A phenylalanine on a helix of the target, flanked by valines and ringed by acidic side chains, marks the site we are studying. It belongs to a carrier domain-containing protein from Acidithiobacillus ferrivorans, and the binder is a helical miniprotein of 68 residues. All structures and binding effects here are computed; none is a laboratory measurement.

Target sequence: MSIPEDLRTTVLTSVANFLGGNPAAIKPESNLEEDLQLDSTDIVDIFVDLEKKLKISLTGVKFADLKTVNGLIEAVAARMPELLA

Starting binder: SYAGLKLNPGEAMELLFAMMYEILRMAKEGASDEAIEEALEELRAVARVNDVSPKLVENLERKVRKER

Here is the predicted structure of the unmutated complex.
Amino acid sequence: MSIPEDLRTTVLTSVANFLGGNPAAIKPESNLEEDLQLDSTDIVDIFVDLEKKLKISLTGVKFADLKTVNGLIEAVAARMPELLA
Amino acid sequence: SYAGLKLNPGEAMELLFAMMYEILRMAKEGASDEAIEEALEELRAVARVNDVSPKLVENLERKVRKER
Repeated sequence: MSIPEDLRTTVLTSVANFLGGNPAAIKPESNLEEDLQLDSTDIVDIFVDLEKKLKISLTGVKFADLKTVNGLIEAVAARMPELLA
Repeated sequence: SYAGLKLNPGEAMELLFAMMYEILRMAKEGASDEAIEEALEELRAVARVNDVSPKLVENLERKVRKER
């Protein structure tokens, strides 16, 4: 699946806004807990933000799949209707 | 109800993650205080039985208060 750059940017921006930083400084490989110090409540907060921005539901996404920024991007992409086509 | 169920650590975190997600969504969507408190009570019980740090629940409660 090819993930659009604007979707990637949207997810990175949500993470960066939570951190108070620059989305360009966040690497796809960054570990959400170890590198960015986001706990599961922070990830939940980001999830709800993304749901509202993208008009999707992230219900059922597994916490185990959310180790890295890439994991988060892929989880969101899997729920975007146009990317499932 | 999962309140008395001891799970392995991975299962416990998946359950807690799903519960916290629903609670925060409820708060942002304007669910009643009674519904939110009932869900928080269940979350606290699951966290307690599964030896999850009370800080996680406290952090969620703080986020919920910000939404109300």

At the start, the binder's first helix lays Phe17, Met20, Tyr21 and Leu24 across a nonpolar patch that includes target Val44, Phe47, Val48 and Phe63. Binder Arg25 pairs with target Glu51, while binder Lys28 and Lys63 meet target Asp45. Every change is made in the binder, and each mutant is built on and compared with the best design so far, the incumbent.

If Ala45Gly is applied, predicted binding stays flat. Neither residue keeps contact with the target from this position in the second helix, so the missing methyl takes nothing from the interface. A tie leaves the incumbent in place.

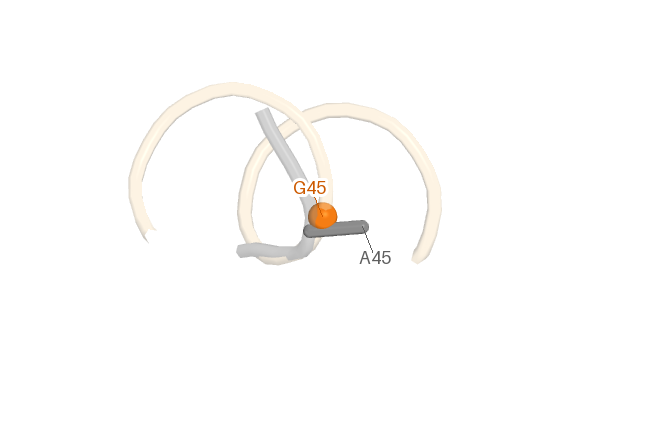
Ala45Gly, with the old side chain gray and the new one orange; target residues are blue in close-ups, but none is near enough here. Throughout, dashed lines are the polar contacts of just the one model drawn; the discussion ignores those that don't recur across predictions.

We evaluate Val49Thr, and this mutant is predicted to bind as strongly as the incumbent. Threonine keeps valine's branched shape while adding a hydroxyl, and neither engages the target from the second helix. Valine stays.

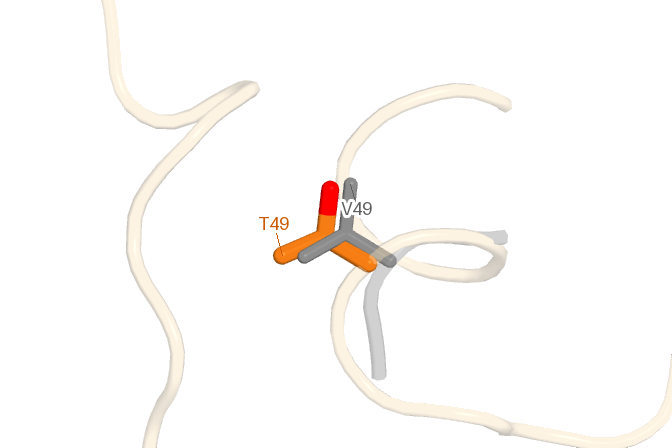
Val49Thr, with no target residue close enough to draw.

Given Phe17Arg, Tyr21Arg and Leu24Lys together, the model expects greatly diminished binding. The original residues cover target Val44, Phe47 and Val48, and the mutant cannot be placed reliably on the target. Burying charges against this patch is probably costly, although we cannot blame any single change. The set is dropped.

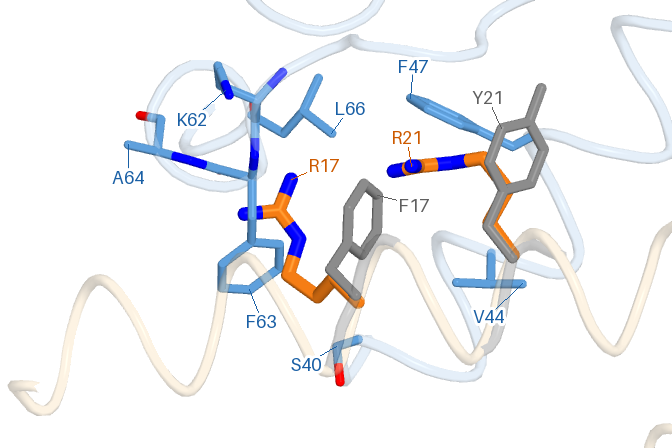
Phe17Arg and Tyr21Arg, laid onto the earlier design's pose beside target Val44, Phe47 and Phe63.

For Phe17Met, Leu24Tyr and Arg25Asn, the model expects binding to fall steeply. The pose is again uncertain, so we reason from the old contacts. Methionine removes the ring that meets target Phe47 and Phe63, tyrosine may crowd target Val44, and asparagine cannot form a salt bridge with target Glu51. Any of these could contribute, and none is kept.

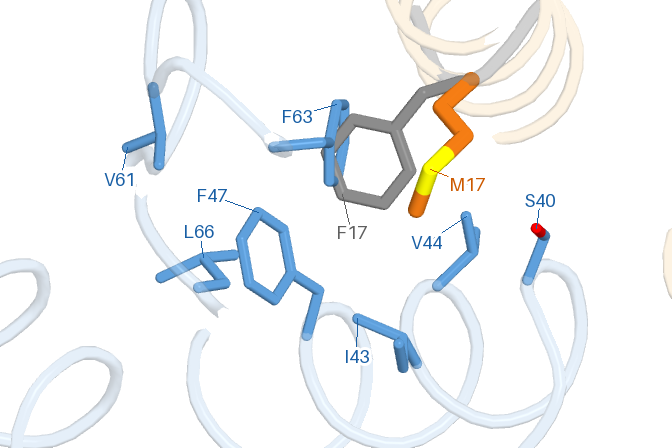
Phe17Met among target Ile43, Val44, Phe47, Phe63 and Leu66.

Against the target, the mutant combining Tyr2Pro, Ala12Val and Glu29Asp is predicted to outperform the incumbent. Binder positions 2 and 12 make no lasting contact before or after, whereas Asp29 gains a salt bridge to target Lys52. Binder Tyr21 adds a hydrogen bond to target Thr59, and some packing along the first helix is lost. The credit cannot be divided, and all three changes are carried forward.

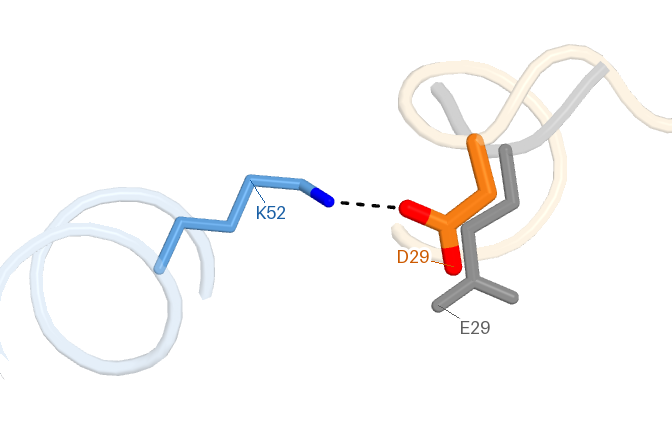
Glu29Asp beside target Lys52.

If Ala47Glu is applied, predicted binding goes down. Neither side chain holds onto the target from the second helix. Elsewhere, binder Tyr21 loses its new hydrogen bond and Met20 regains contact with target Thr41. Extra negative charge may suit this acidic target poorly, but the contacts give no direct explanation. Alanine stays.

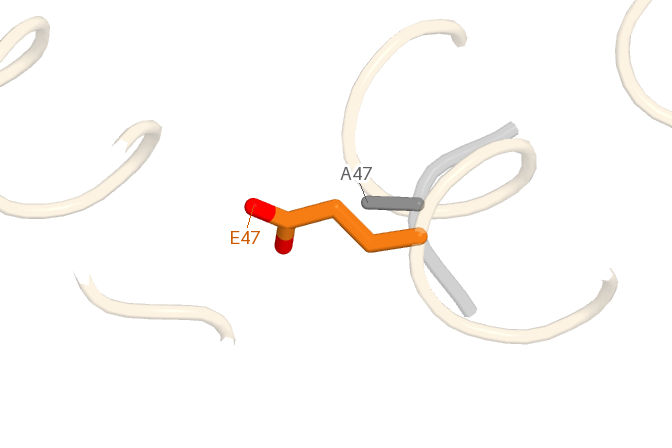
Ala47Glu, with no target residue within drawing range.

We evaluate Ala18Pro, and the mutant is predicted to bind more strongly than the incumbent. Neither residue contacts the target steadily, but binder Lys28 gains a salt bridge to target Asp49, while binder Met20 and Leu56 lose their packing against target Ser40 and Thr41, respectively. Proline tends to bend a helix, so it may reposition the first helix a little. This mutant becomes the incumbent.

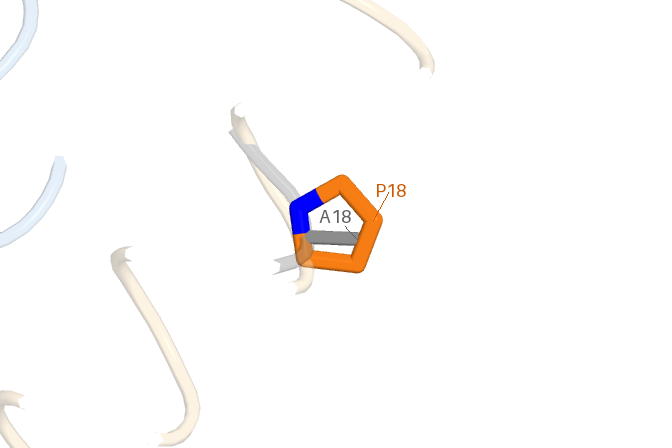
Ala18Pro, with no target residue near enough to show.

Given Tyr21Phe, the model expects unaltered binding. Removing the hydroxyl ends the hydrogen bonds to target Glu51 and to the backbone of target Leu58 and Thr59. The ring keeps its packing and also reaches target Val44. Those bonds may offer little net benefit, since polar groups must give up water to form them. The incumbent stands.

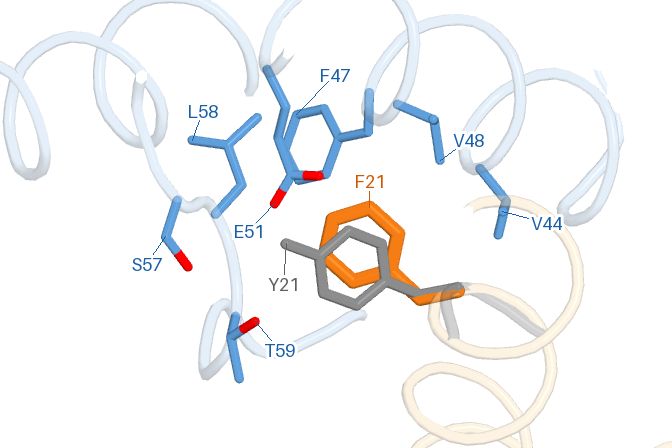
Tyr21Phe with target Val44, Phe47, Glu51, Leu58 and Thr59.

For Tyr21Arg, the model expects binding to hold. Arginine still lies against target Phe47 and Val48, and it trades tyrosine's backbone hydrogen bonds for a salt bridge to target Glu51. The change is not kept, but it suggests that arginine here was not the sole cause of the earlier triple mutant's loss, though the background now differs.

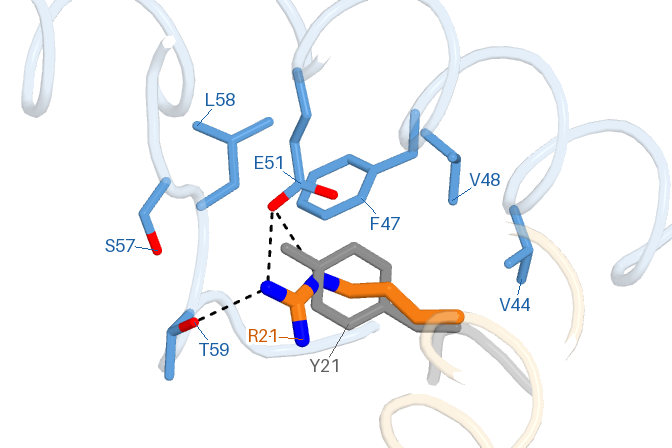
Tyr21Arg with target Phe47, Val48, Glu51 and Thr59.

Against the target, Lys28Glu is predicted to perform far worse than the incumbent. Lysine bridges target Asp45 and Asp49 and rests on target Val48. Glutamate gives up those contacts and pairs with target Lys52, which binder Asp29 then loses. The new pair apparently cannot repay the cost of placing an acid near other acids, and lysine stays.

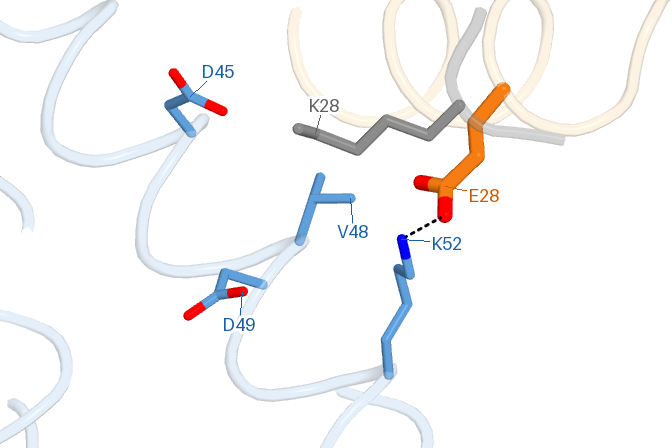
Lys28Glu among target Asp45, Val48, Asp49 and Lys52.

If Tyr21Val is applied, predicted binding goes up. Valine gives up all of tyrosine's hydrogen bonds and touches only target Val44 and Phe47, while binder Arg25 now settles against target Val48. Since the larger tyrosine, phenylalanine and arginine are about equal here, a compact side chain may fit better and leave its neighbor room. Val21 joins the incumbent.

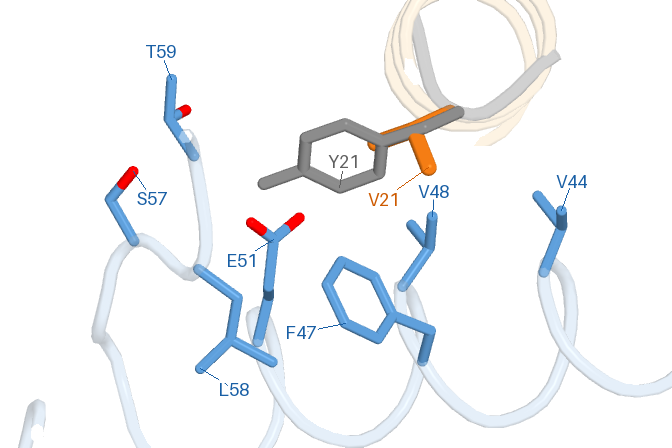
Tyr21Val with target Val44, Phe47, Val48 and Glu51.

We evaluate Leu56Ile, and its predicted binding matches the incumbent's. Both isomers merely graze target Ser40 and Thr41 from the third helix, so moving the branch probably matters little. Binder Phe17 loses contact with target Lys62 at no evident cost. Leucine stays.

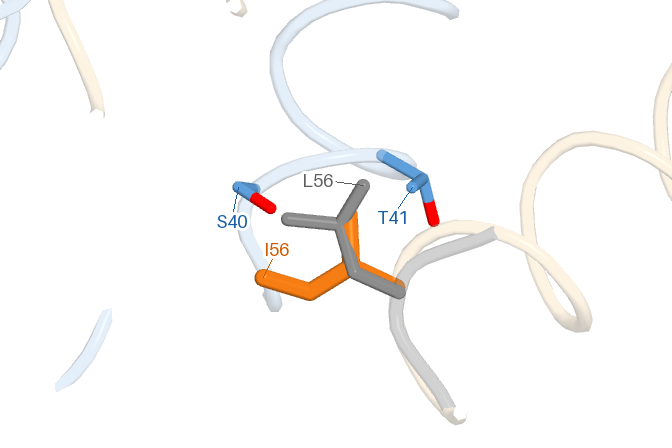
Leu56Ile near target Ser40 and Thr41.

Given Asp29Asn, the model expects essentially unchanged binding. The neutral amide loses the salt bridge and only brushes target Lys52, while the backbone of binder Lys28 gains a hydrogen bond to that lysine. Either this compensates or the bridge is worth little. Aspartate is retained.

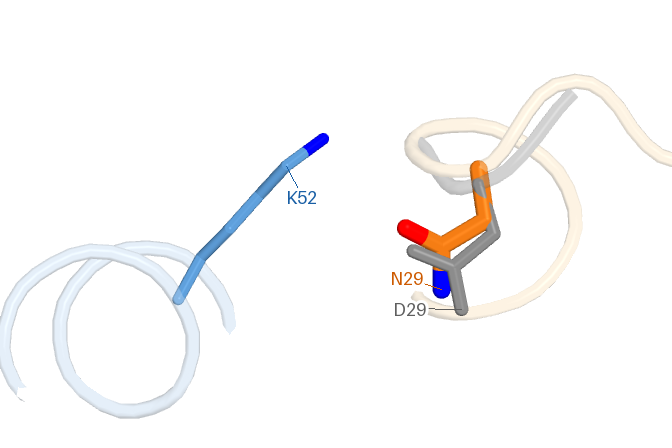
Asp29Asn beside target Lys52.

For Asn59Asp, the model expects binding to remain level. A hydrogen bond to target Asp39 gives way to a close approach of like charges, while packing against target Thr41 persists. The contacts would suggest a penalty, so perhaps water screens the repulsion. Asparagine stays.

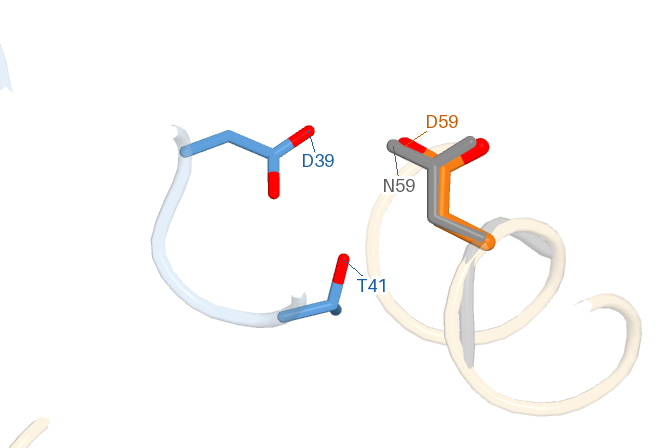
Asn59Asp with target Asp39 and Thr41.

Against the target, Asp29Glu is predicted to perform on par with the incumbent. It restores the starting residue and loses the salt bridge to target Lys52, with no new contact in exchange. The bridge therefore seems dispensable here, which cautions us against crediting it for the earlier three-change gain. The incumbent keeps aspartate.

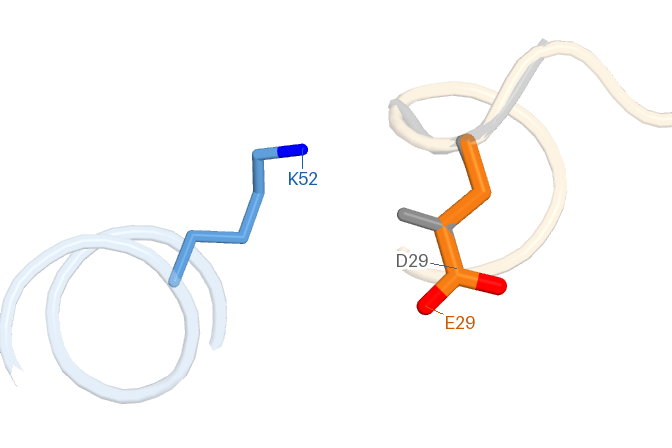
Asp29Glu beside target Lys52.

If Leu56Met is applied, predicted binding stays about the same. The longer, flexible methionine rests against target Thr41, which leucine scarcely reaches. That contact appears too minor to matter, and the change is not adopted.

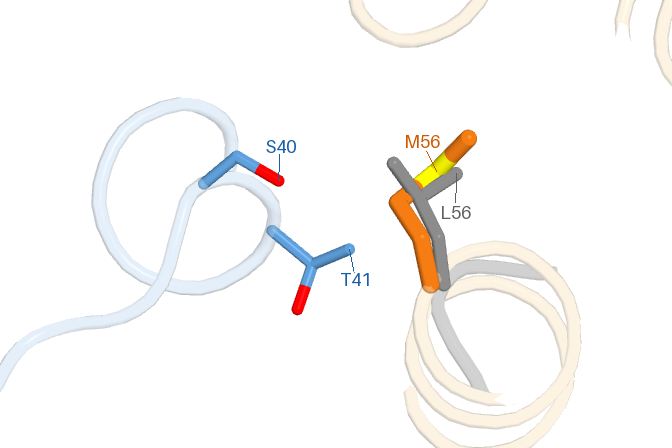
Leu56Met near target Ser40 and Thr41.

We evaluate Asn59His, and this mutant is expected to bind about as well as the incumbent. Histidine preserves both the hydrogen bond to target Asp39 and the packing against target Thr41, so its ring plausibly does the amide's job. Asparagine remains.

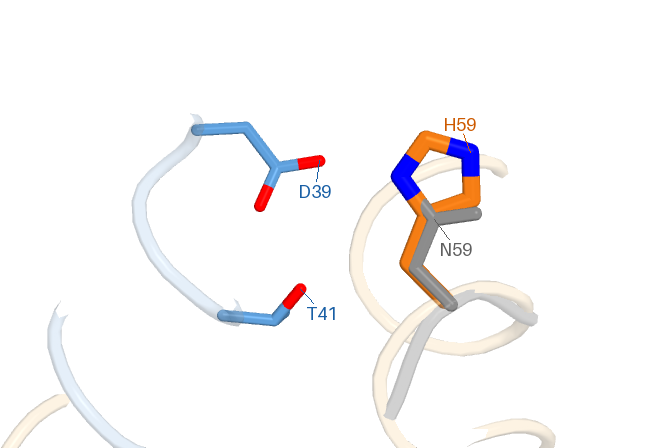
Asn59His with target Asp39 and Thr41.

The best design overall carries Tyr2Pro, Ala12Val, Ala18Pro, Tyr21Val and Glu29Asp. It is predicted to bind far better than the start, and its interface is modelled with confidence.

Final binder: SPAGLKLNPGEVMELLFPMMVEILRMAKDGASDEAIEEALEELRAVARVNDVSPKLVENLERKVRKER

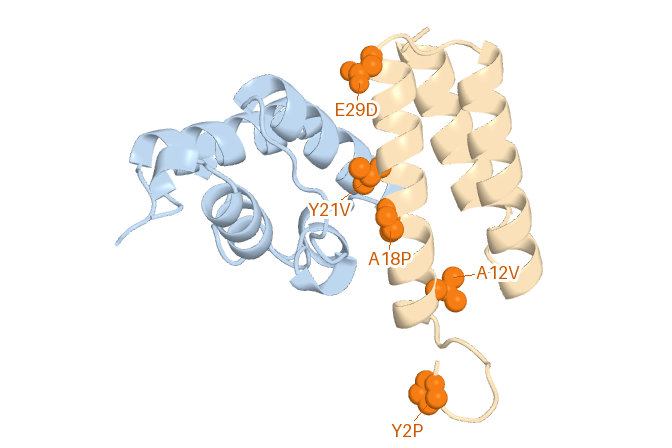
The final complex, with the target pale blue, the binder pale orange and the side chains that differ from the start as orange spheres.

For this target, the predictions favor a first helix with a nonpolar face: binder Phe17 against target Phe47 and Phe63, and binder Met20 and Leu24 over target Val44. Binder Met13 and Glu14 also hold target Phe63, but are untested. At binder position 21, compact valine does better than larger residues with wider contacts, and proline at position 18 helps, apparently indirectly.

Around that face, the predictions favor positive side chains opposite the target's acids. The clearest case is binder Lys28, which meets target Asp45 and Asp49. Binder Arg25 with target Glu51, and binder Lys63 with target Asp42 and Asp45, fit the pattern without being tested alone. Binder positions 29, 56 and 59 tolerate the alternatives tried. The changes to avoid are glutamate at binder position 28 or, less severely, 47, and combinations that replace Phe17 and Leu24 while bringing charged or polar groups onto the nonpolar patch.